Target, an ester cyclase from Deinococcus: MSNKNLAYRFAQSLTERDEPGYASLLHPDYVNHNAFAAPGKDGSVSVFFQGFVPALPDFRVTVEDVYEDGDTLIARFKYSGTFTHPLMGYVPTGQPIEMRSIDIWRVQGGLLAEHWDELNTLEVFVQMGAATLNAPAAPEVQA

Starting antibody Fv (chains H: and L:, each numbered sequentially; target residues carry no prefix): VH: EVQLVQSGAEVKKPGSSVKVSCKASGYNFEDYLIHWVRQAPGQGLEWIGYIDPDIDRTKYAQKFQGRVTLTSDKSTSTAYMELSSLRSEDTAVYYCARSEIVPKYLDVWGQGTTVTVSS VL: DIQMTQSPSSLSASVGDRVTITCRASEHIGKDVSWYQQKPGKVPKLLIYNANNLAEGVPSRFSGSGSGTDFTLTISSLQPEDVATYYCQHNLRSPLTFGQGTRLEIK

In silico complex, binder last:
């Protein structure tokens, strides 16, 4: 059995709003290097099931790509939904949110044990109405 | 060839239970979900639930919660649906069907199992 | 729970006609819709997945469209073998409810 199914089950648990199912994928000693979540397994569960899931009633996670190399699992996800309830203290806009990620996990004993990710964080905060991008200077023409 | 083959027709009395089997072949059983869908005579399709055979996770429609149990046996690539406290309105054809873990469209269907509940 | 409402509940058309069946979700579901065909006395069969993708082996006269809450199954030129009941289903999250069905007949 390939570890790739952990990535699909990660996406399923979030889309299905299945908190026990999500938690069951994580190793008891889970280490999450994402700075927006509280540490460990409980923090990872909380950021989704006390944050994103209640804030976006149509929240869904699409699997774009999955790769594995030994105990390393890499997935590209797209998270989407309509921002209709408070998230991270921000007032909902009623508008769509699209968050994209590249996630890397170390797998241990068939479970997700350690996690790193990169996200389009600036775009998400702009979509949430939490940030604005300053206008650039006039672009230089390249030859 | 991917196939789902179901157990034969059942005739049951009200208040009893029925267990329908669904044997999968032609693919890795643990990589897909097995859903159960029923169709009463002359009626539409009704989703009952699914099982993830790798981790035995189940989801049920609220209407069936407490009366349905979905199980699987990885060693025989077989999924089971047990429905208890049968009533006459449970008379239907019961289908098993396969989907990917995500997305959950039903790409392969079993032949159906007719369950008749009569007094 | 997400509800799927199909329209019409039944439809009669002539061979060669363009047939349109609609399905409305009670909340936004993106493109997480599938369509099934059930011919009389037969098991259901997947026609369309992800709102607009044709399942393998399905004739090109079938197409799907829509996103969000409103979805359409189209048969561009009705054939005699298309007599069936058609169901939409959302595939976003459990319960994965079906529409009530549209029974299609030839005049």

All structures and binding outcomes here are computed predictions, and none has been measured.

## Mutant 1: H:I101N + L:S94V

H:I101 in CDR-H3 packs against helix residues N5, Y8, R9 and Q12, while L:S94 in CDR-L3 hydrogen-bonds to E16. Introducing the pair is predicted to lower binding sharply. No reliable pose emerges. Asparagine probably packs poorly, and valine lacks serine's hydroxyl.

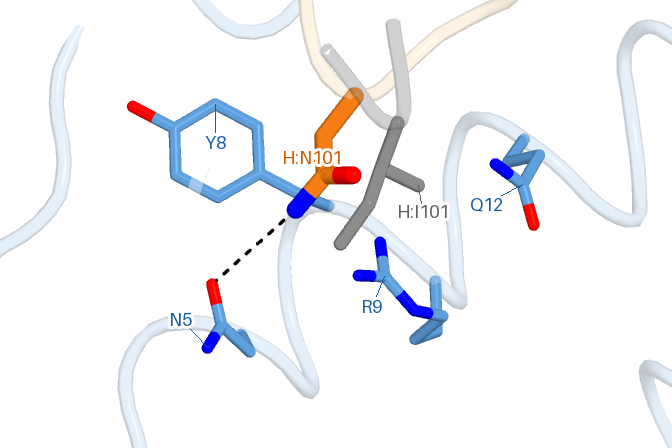
H:I101N beside N5, Y8, R9 and Q12, with the old side chain gray, the new one orange and the target blue. Each close-up shows one of several predicted models, with close polar atoms joined by dashes; only those that persist from model to model count as bonds in the text.

## Mutant 2: H:N28M + H:Y50Q + H:I55E + L:S94N

H:N28 grazes M1. In CDR-H2, H:Y50 hydrogen-bonds to Q12 and E16, and H:I55 rests against R9. L:S94 holds E16. The predicted outcome is a large loss of binding. The new heavy-chain residues make no lasting contact and L:N94 only brushes E16, suggesting a weakened hold on that glutamate.

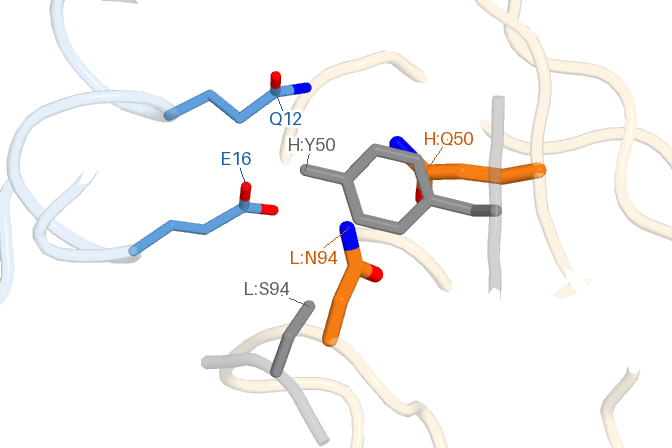
H:Y50Q and L:S94N with Q12 and E16.

## Mutant 3: H:N28S + H:R57Y + L:L92I + L:R93G

H:N28 grazes M1, H:R57 pairs with D18 and contacts G21, L:L92 leans on R60, and L:R93 lies along E16 and R17. Here predicted binding falls steeply. The model finds no convincing pose; losing a salt bridge and the packing of L:R93 may contribute.

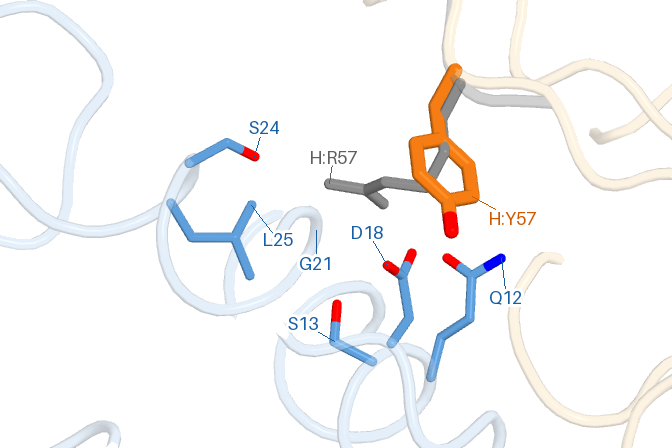
H:R57Y overlaid on the baseline pose near D18, G21 and S24.

## Mutant 4: H:D31E + H:V102L + L:R93K + L:S94W

H:D31 hydrogen-bonds to N5, H:V102 touches Q12, L:R93 meets E16 and R17, and L:S94 bonds to E16. Introducing these edits is expected to lower binding greatly. The pose is uncertain. Three edits are conservative, making bulky tryptophan at L:94 a suspect, though it is not tested alone.

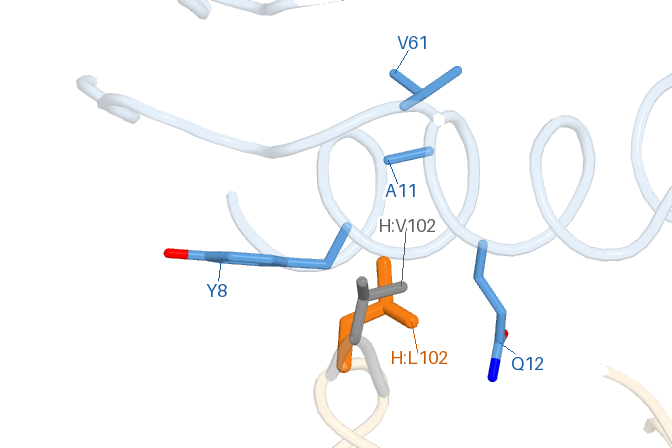
H:V102L with Y8, A11, Q12 and V61.

## Mutant 5: H:K104F + L:R93Y

H:K104 packs against Q12 and E16, forming a salt bridge with E16. L:R93 contacts E16, R17 and the P57 backbone, its positive charge close to that of R17. The computed outcome is a gain in binding, and this becomes the baseline.

H:F104 covers Q12 and E16, and L:Y93 covers E16 and R17. The salt bridges from H:104 to E16 and H:R57 to D18 disappear, while H:I101 gains a backbone hydrogen bond to Q12 and L:H28 reaches D58. Relieved repulsion and rings lying against long polar side chains plausibly outweigh the losses.

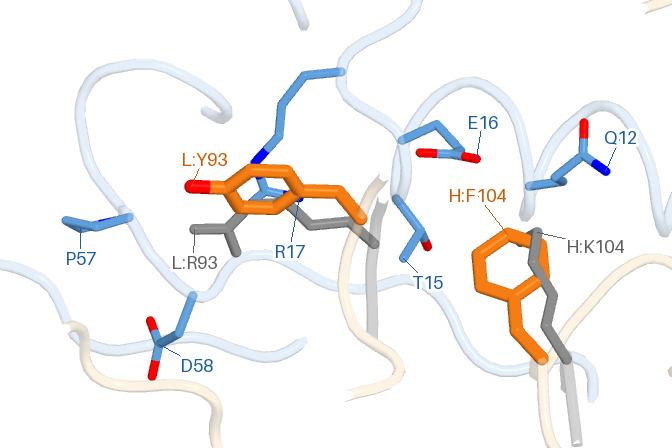
L:R93Y and H:K104F with Q12, E16 and R17.

## Mutant 6: H:D31L + L:D32G + L:L92I + L:Y93Q

H:D31 bonds to N5, L:D32 in CDR-L1 pairs with strand residue R60, L:L92 now touches D58, and L:Y93 covers E16 and R17. Here modelled binding drops heavily. No dependable pose forms, perhaps because two polar anchors and a ring go at once.

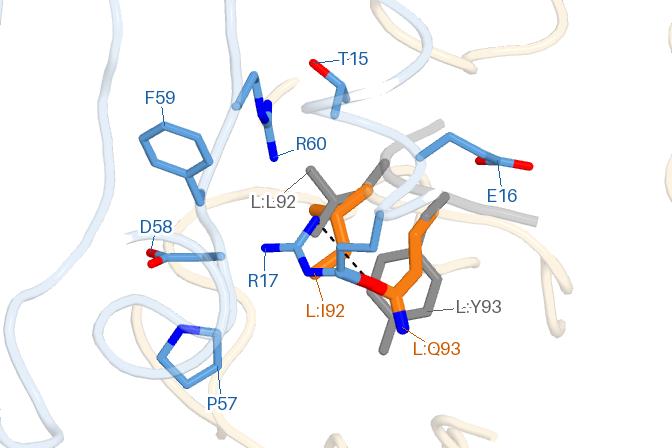
L:L92I and L:Y93Q near E16, R17, D58 and R60.

## Mutant 7: L:L92V + L:S94L

L:L92 rests on D58, and L:S94 bonds to E16 through backbone and side chain. Introducing both is predicted to weaken binding severely. The pose is unresolved. Valine may fall short of D58, and leucine cannot replace the hydroxyl.

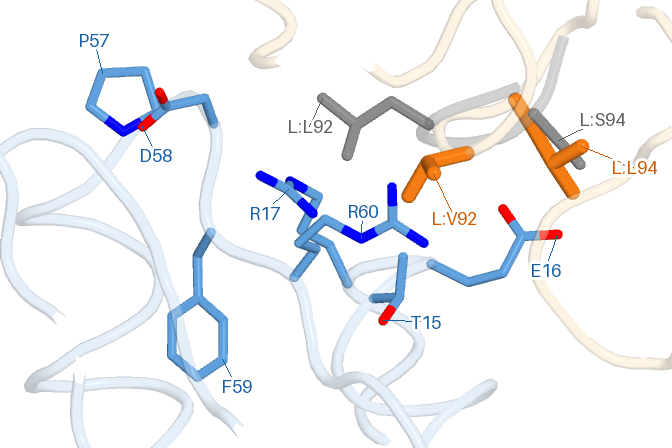
L:L92V and L:S94L overlaid on the baseline pose near E16 and D58.

## Mutant 8: H:Y50T + H:K59S + H:I101R + L:L92I

H:Y50 holds E16, H:K59 pairs with D18, H:I101 sits against the helix, and L:L92 touches D58. The expected outcome is a major loss of binding. No trustworthy pose appears. Threonine and serine probably cannot reach the acids, and arginine would bring positive charge beside R9.

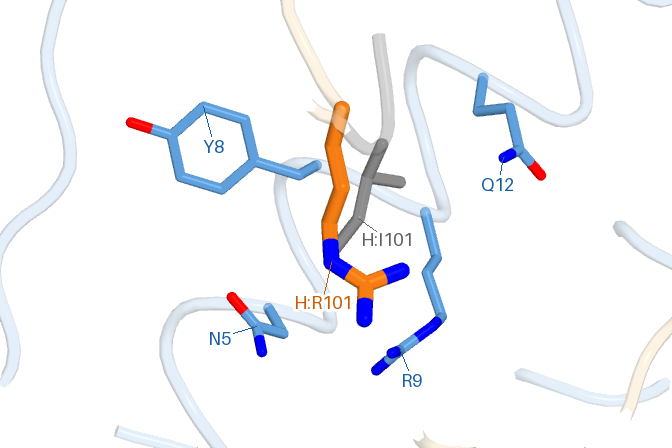
H:I101R overlaid on the baseline pose with N5, Y8, R9 and Q12.

## Mutant 9: H:I101A + H:P103L + L:D32S + L:S94G

H:I101 packs on the helix, H:P103 has no stable contact, L:D32 pairs with R60, and L:S94 bonds to E16. Here predicted binding declines sharply. The model cannot place the antibody with confidence, plausibly because three contacting side chains shrink together.

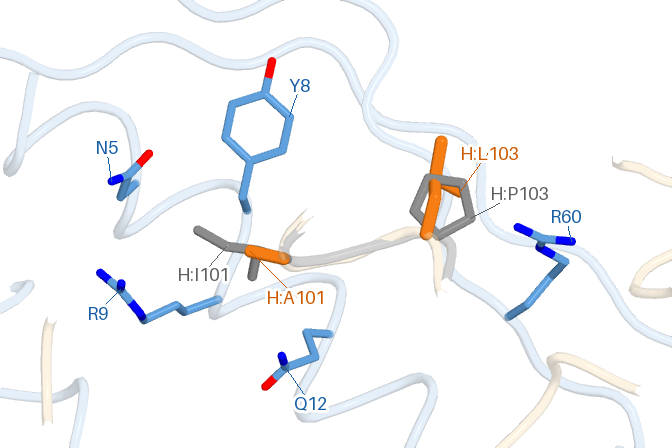
H:I101A and H:P103L overlaid on the baseline pose near Y8, Q12 and R60.

## Mutant 10: L:Y93P + L:S94D

L:Y93 covers E16 and R17, and L:S94 bonds to E16. Introducing these edits is expected to cut binding deeply. No clear pose results. Proline may distort CDR-L3, and aspartate would likely repel E16.

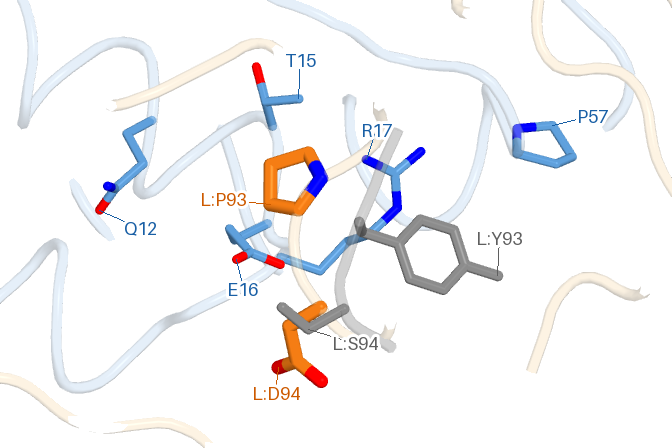
L:Y93P and L:S94D overlaid on the baseline pose near E16 and R17.

## Mutant 11: H:L33Y + H:I101L + H:F104L + L:Y93K

H:L33 grazes Q12, H:I101 spans N5 to Q12, and H:F104 and L:Y93 flank E16. The modelled outcome is a large loss of binding. H:Y33 still only grazes Q12, and H:L101 keeps N5, Y8 and R9 but releases Q12. H:L104 leaves E16, and L:K93 puts positive charge near R17 again. Removing both rings is a likely cause.

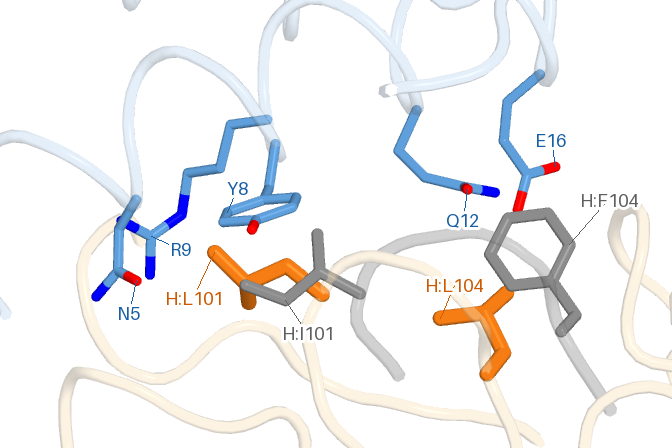
H:I101L and H:F104L with Y8, R9, Q12 and E16.

## Mutant 12: H:E30R + H:D54E + H:I101L + L:I29V

H:E30 brushes N5 and R9, H:D54 forms a salt bridge with R9, H:I101 lies against the helix, and L:I29 grazes D58. Here predicted binding rises, and all four edits enter the baseline.

H:R30 and L:V29 stay peripheral, and H:E54 touches R9 without the salt bridge. H:L101 packs against N5, Y8 and R9 and keeps the backbone bond to Q12, so leucine seems tolerated. The contacts do not explain the gain.

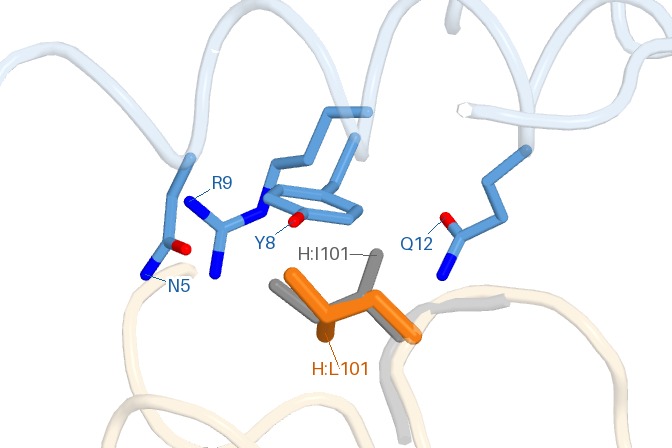
H:I101L with N5, Y8, R9 and Q12.

## Mutant 13: H:L33A + L:L92I

H:L33 skims Q12, and L:L92 rests on D58. Introducing the pair is predicted to reduce binding greatly. H:A33 loses contact, L:I92 merely brushes T15, and H:K59 loses its salt bridge to D18. Either a cavity at H:33 or altered branching at L:92 could shift the fit.

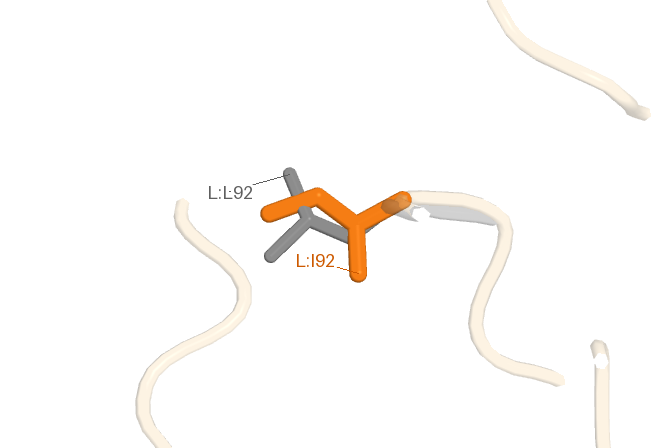
L:L92I with the baseline binder laid onto the new pose, no target residue being near enough to draw.

## Mutant 14: H:R30K + H:K59R + H:F104E + H:Y105R

H:R30 brushes N5 and R9, H:K59 pairs with D18, H:F104 covers Q12 and E16, and H:Y105 grazes R60. The computed outcome is a steep loss of binding. H:K30 gains contacts with M1 and R9, H:R59 keeps D18, and H:R105 makes no lasting contact. H:E104 hydrogen-bonds to Q12 but sits beside E16, where repulsion is the likeliest cost.

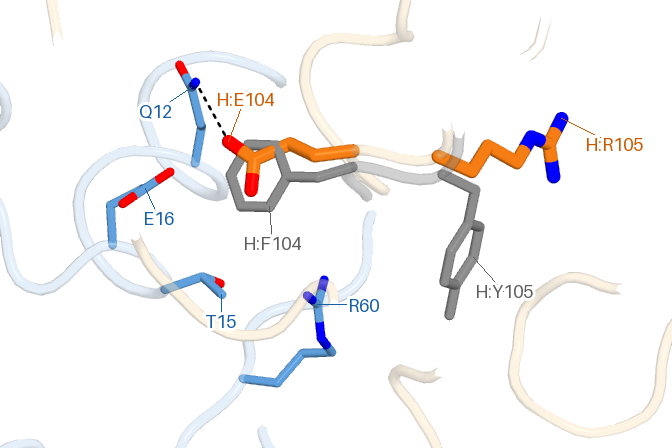
H:F104E and H:Y105R with Q12, E16 and R60.

## Mutant 15: H:I34M + L:D32E

H:I34 makes no regular target contact, while L:D32 packs and pairs with R60. Here predicted binding improves, and both edits join the baseline. L:E32 keeps the salt bridge, and L:L92 gains contact with R60. The longer acid may position R60 better, though H:M34, still without contact, could help indirectly.

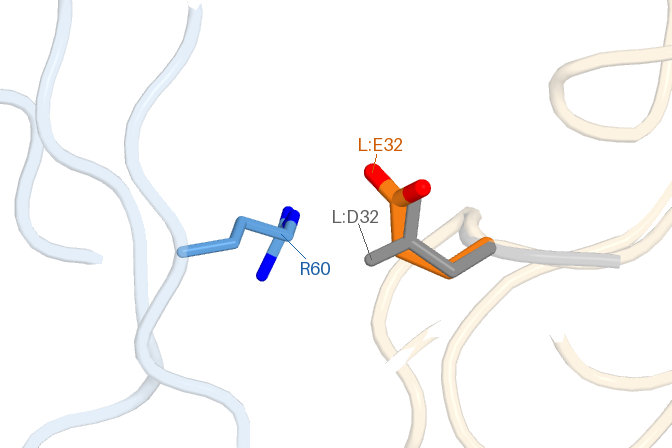
L:D32E with R60.

## Mutant 16: H:Y50W + H:I55T + H:L101F + H:V102E

H:Y50 holds E16, H:I55 touches R9, H:L101 spans N5 to Q12, and H:V102 packs against A11 and Q12. Introducing these edits is expected to lower binding substantially. H:W50 still bonds to E16, but H:T55 barely reaches R9 and H:F101 loses N5. H:E102 turns to V63 and a salt bridge with R60, which apparently cannot repay the lost helix packing.

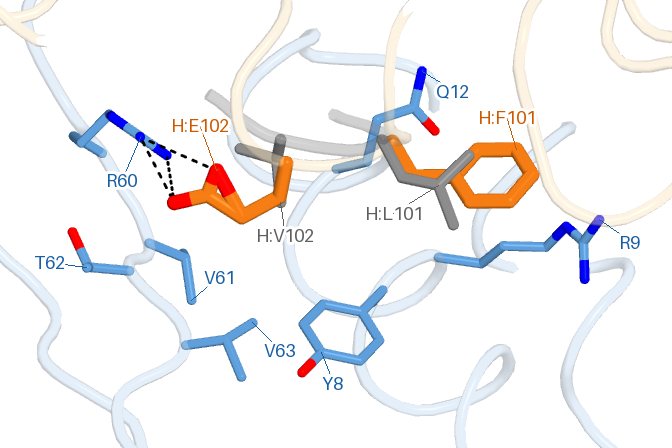
H:V102E and H:L101F with Y8, Q12, R60 and V63.

## Mutant 17: H:Y50Q + H:I55M + H:V102I + H:F104L

H:Y50 and H:F104 both pack against E16, H:I55 against R9, and H:V102 against A11; H:V102 and H:F104 also touch Q12. The predicted outcome is a large loss of binding. H:M55 and H:I102 keep their partners. H:Q50 bonds to E16 without packing, H:L104 releases Q12, and H:L101 loses its backbone bond. Again the missing rings may be responsible.

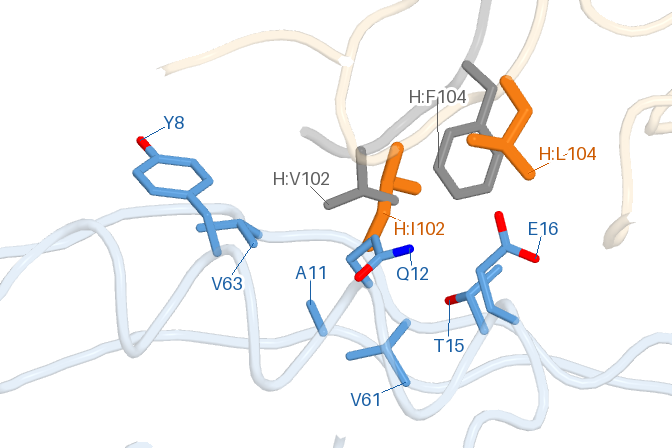
H:V102I and H:F104L with A11, Q12 and E16.

## What the target wants

Mutant 15 is the best design, predicted to bind far better than the start, with a confidently modelled interface. It carries H:E30R + H:I34M + H:D54E + H:I101L + H:K104F + L:I29V + L:D32E + L:R93Y.

Final sequence: VH: EVQLVQSGAEVKKPGSSVKVSCKASGYNFRDYLMHWVRQAPGQGLEWIGYIDPEIDRTKYAQKFQGRVTLTSDKSTSTAYMELSSLRSEDTAVYYCARSELVPFYLDVWGQGTTVTVSS VL: DIQMTQSPSSLSASVGDRVTITCRASEHVGKEVSWYQQKPGKVPKLLIYNANNLAEGVPSRFSGSGSGTDFTLTISSLQPEDVATYYCQHNLYSPLTFGQGTRLEIK

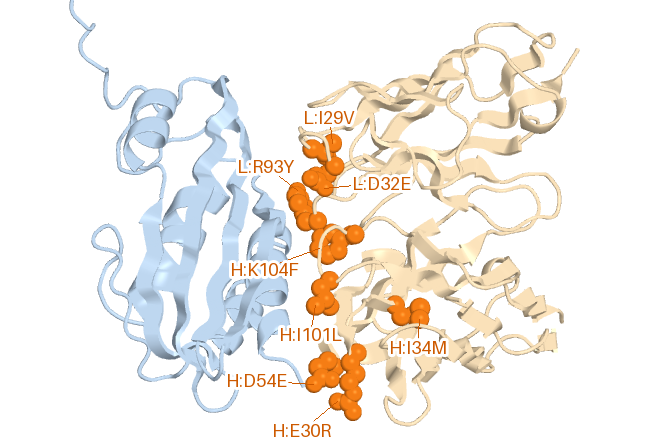
The final complex, target pale blue and binder pale orange, with changed side chains as orange spheres.

Edits always came in groups, so single-position preferences are inferences. Around Q12, E16 and R17, the predictions favor aromatic rings at H:50, H:104 and L:93, with tyrosine at H:50 and serine at L:94 hydrogen-bonding to E16. Along the helix from N5 to Q12 they favor aliphatic packing: leucine or isoleucine at H:101, valine at H:102 and isoleucine at H:55. Leucine at L:92 suits D58 and R60. Polar anchors complete the site: H:D31 to N5, H:D52 to R9, H:R57 to S24, H:K59 to D18 and L:E32 to R60.

The predictions argue against acids beside E16, bases beside R17, small or polar residues at H:101, and β-branched ones at L:92. Every mutant that replaces L:S94 fares much worse, and a new salt bridge appears to be a poor trade for close packing.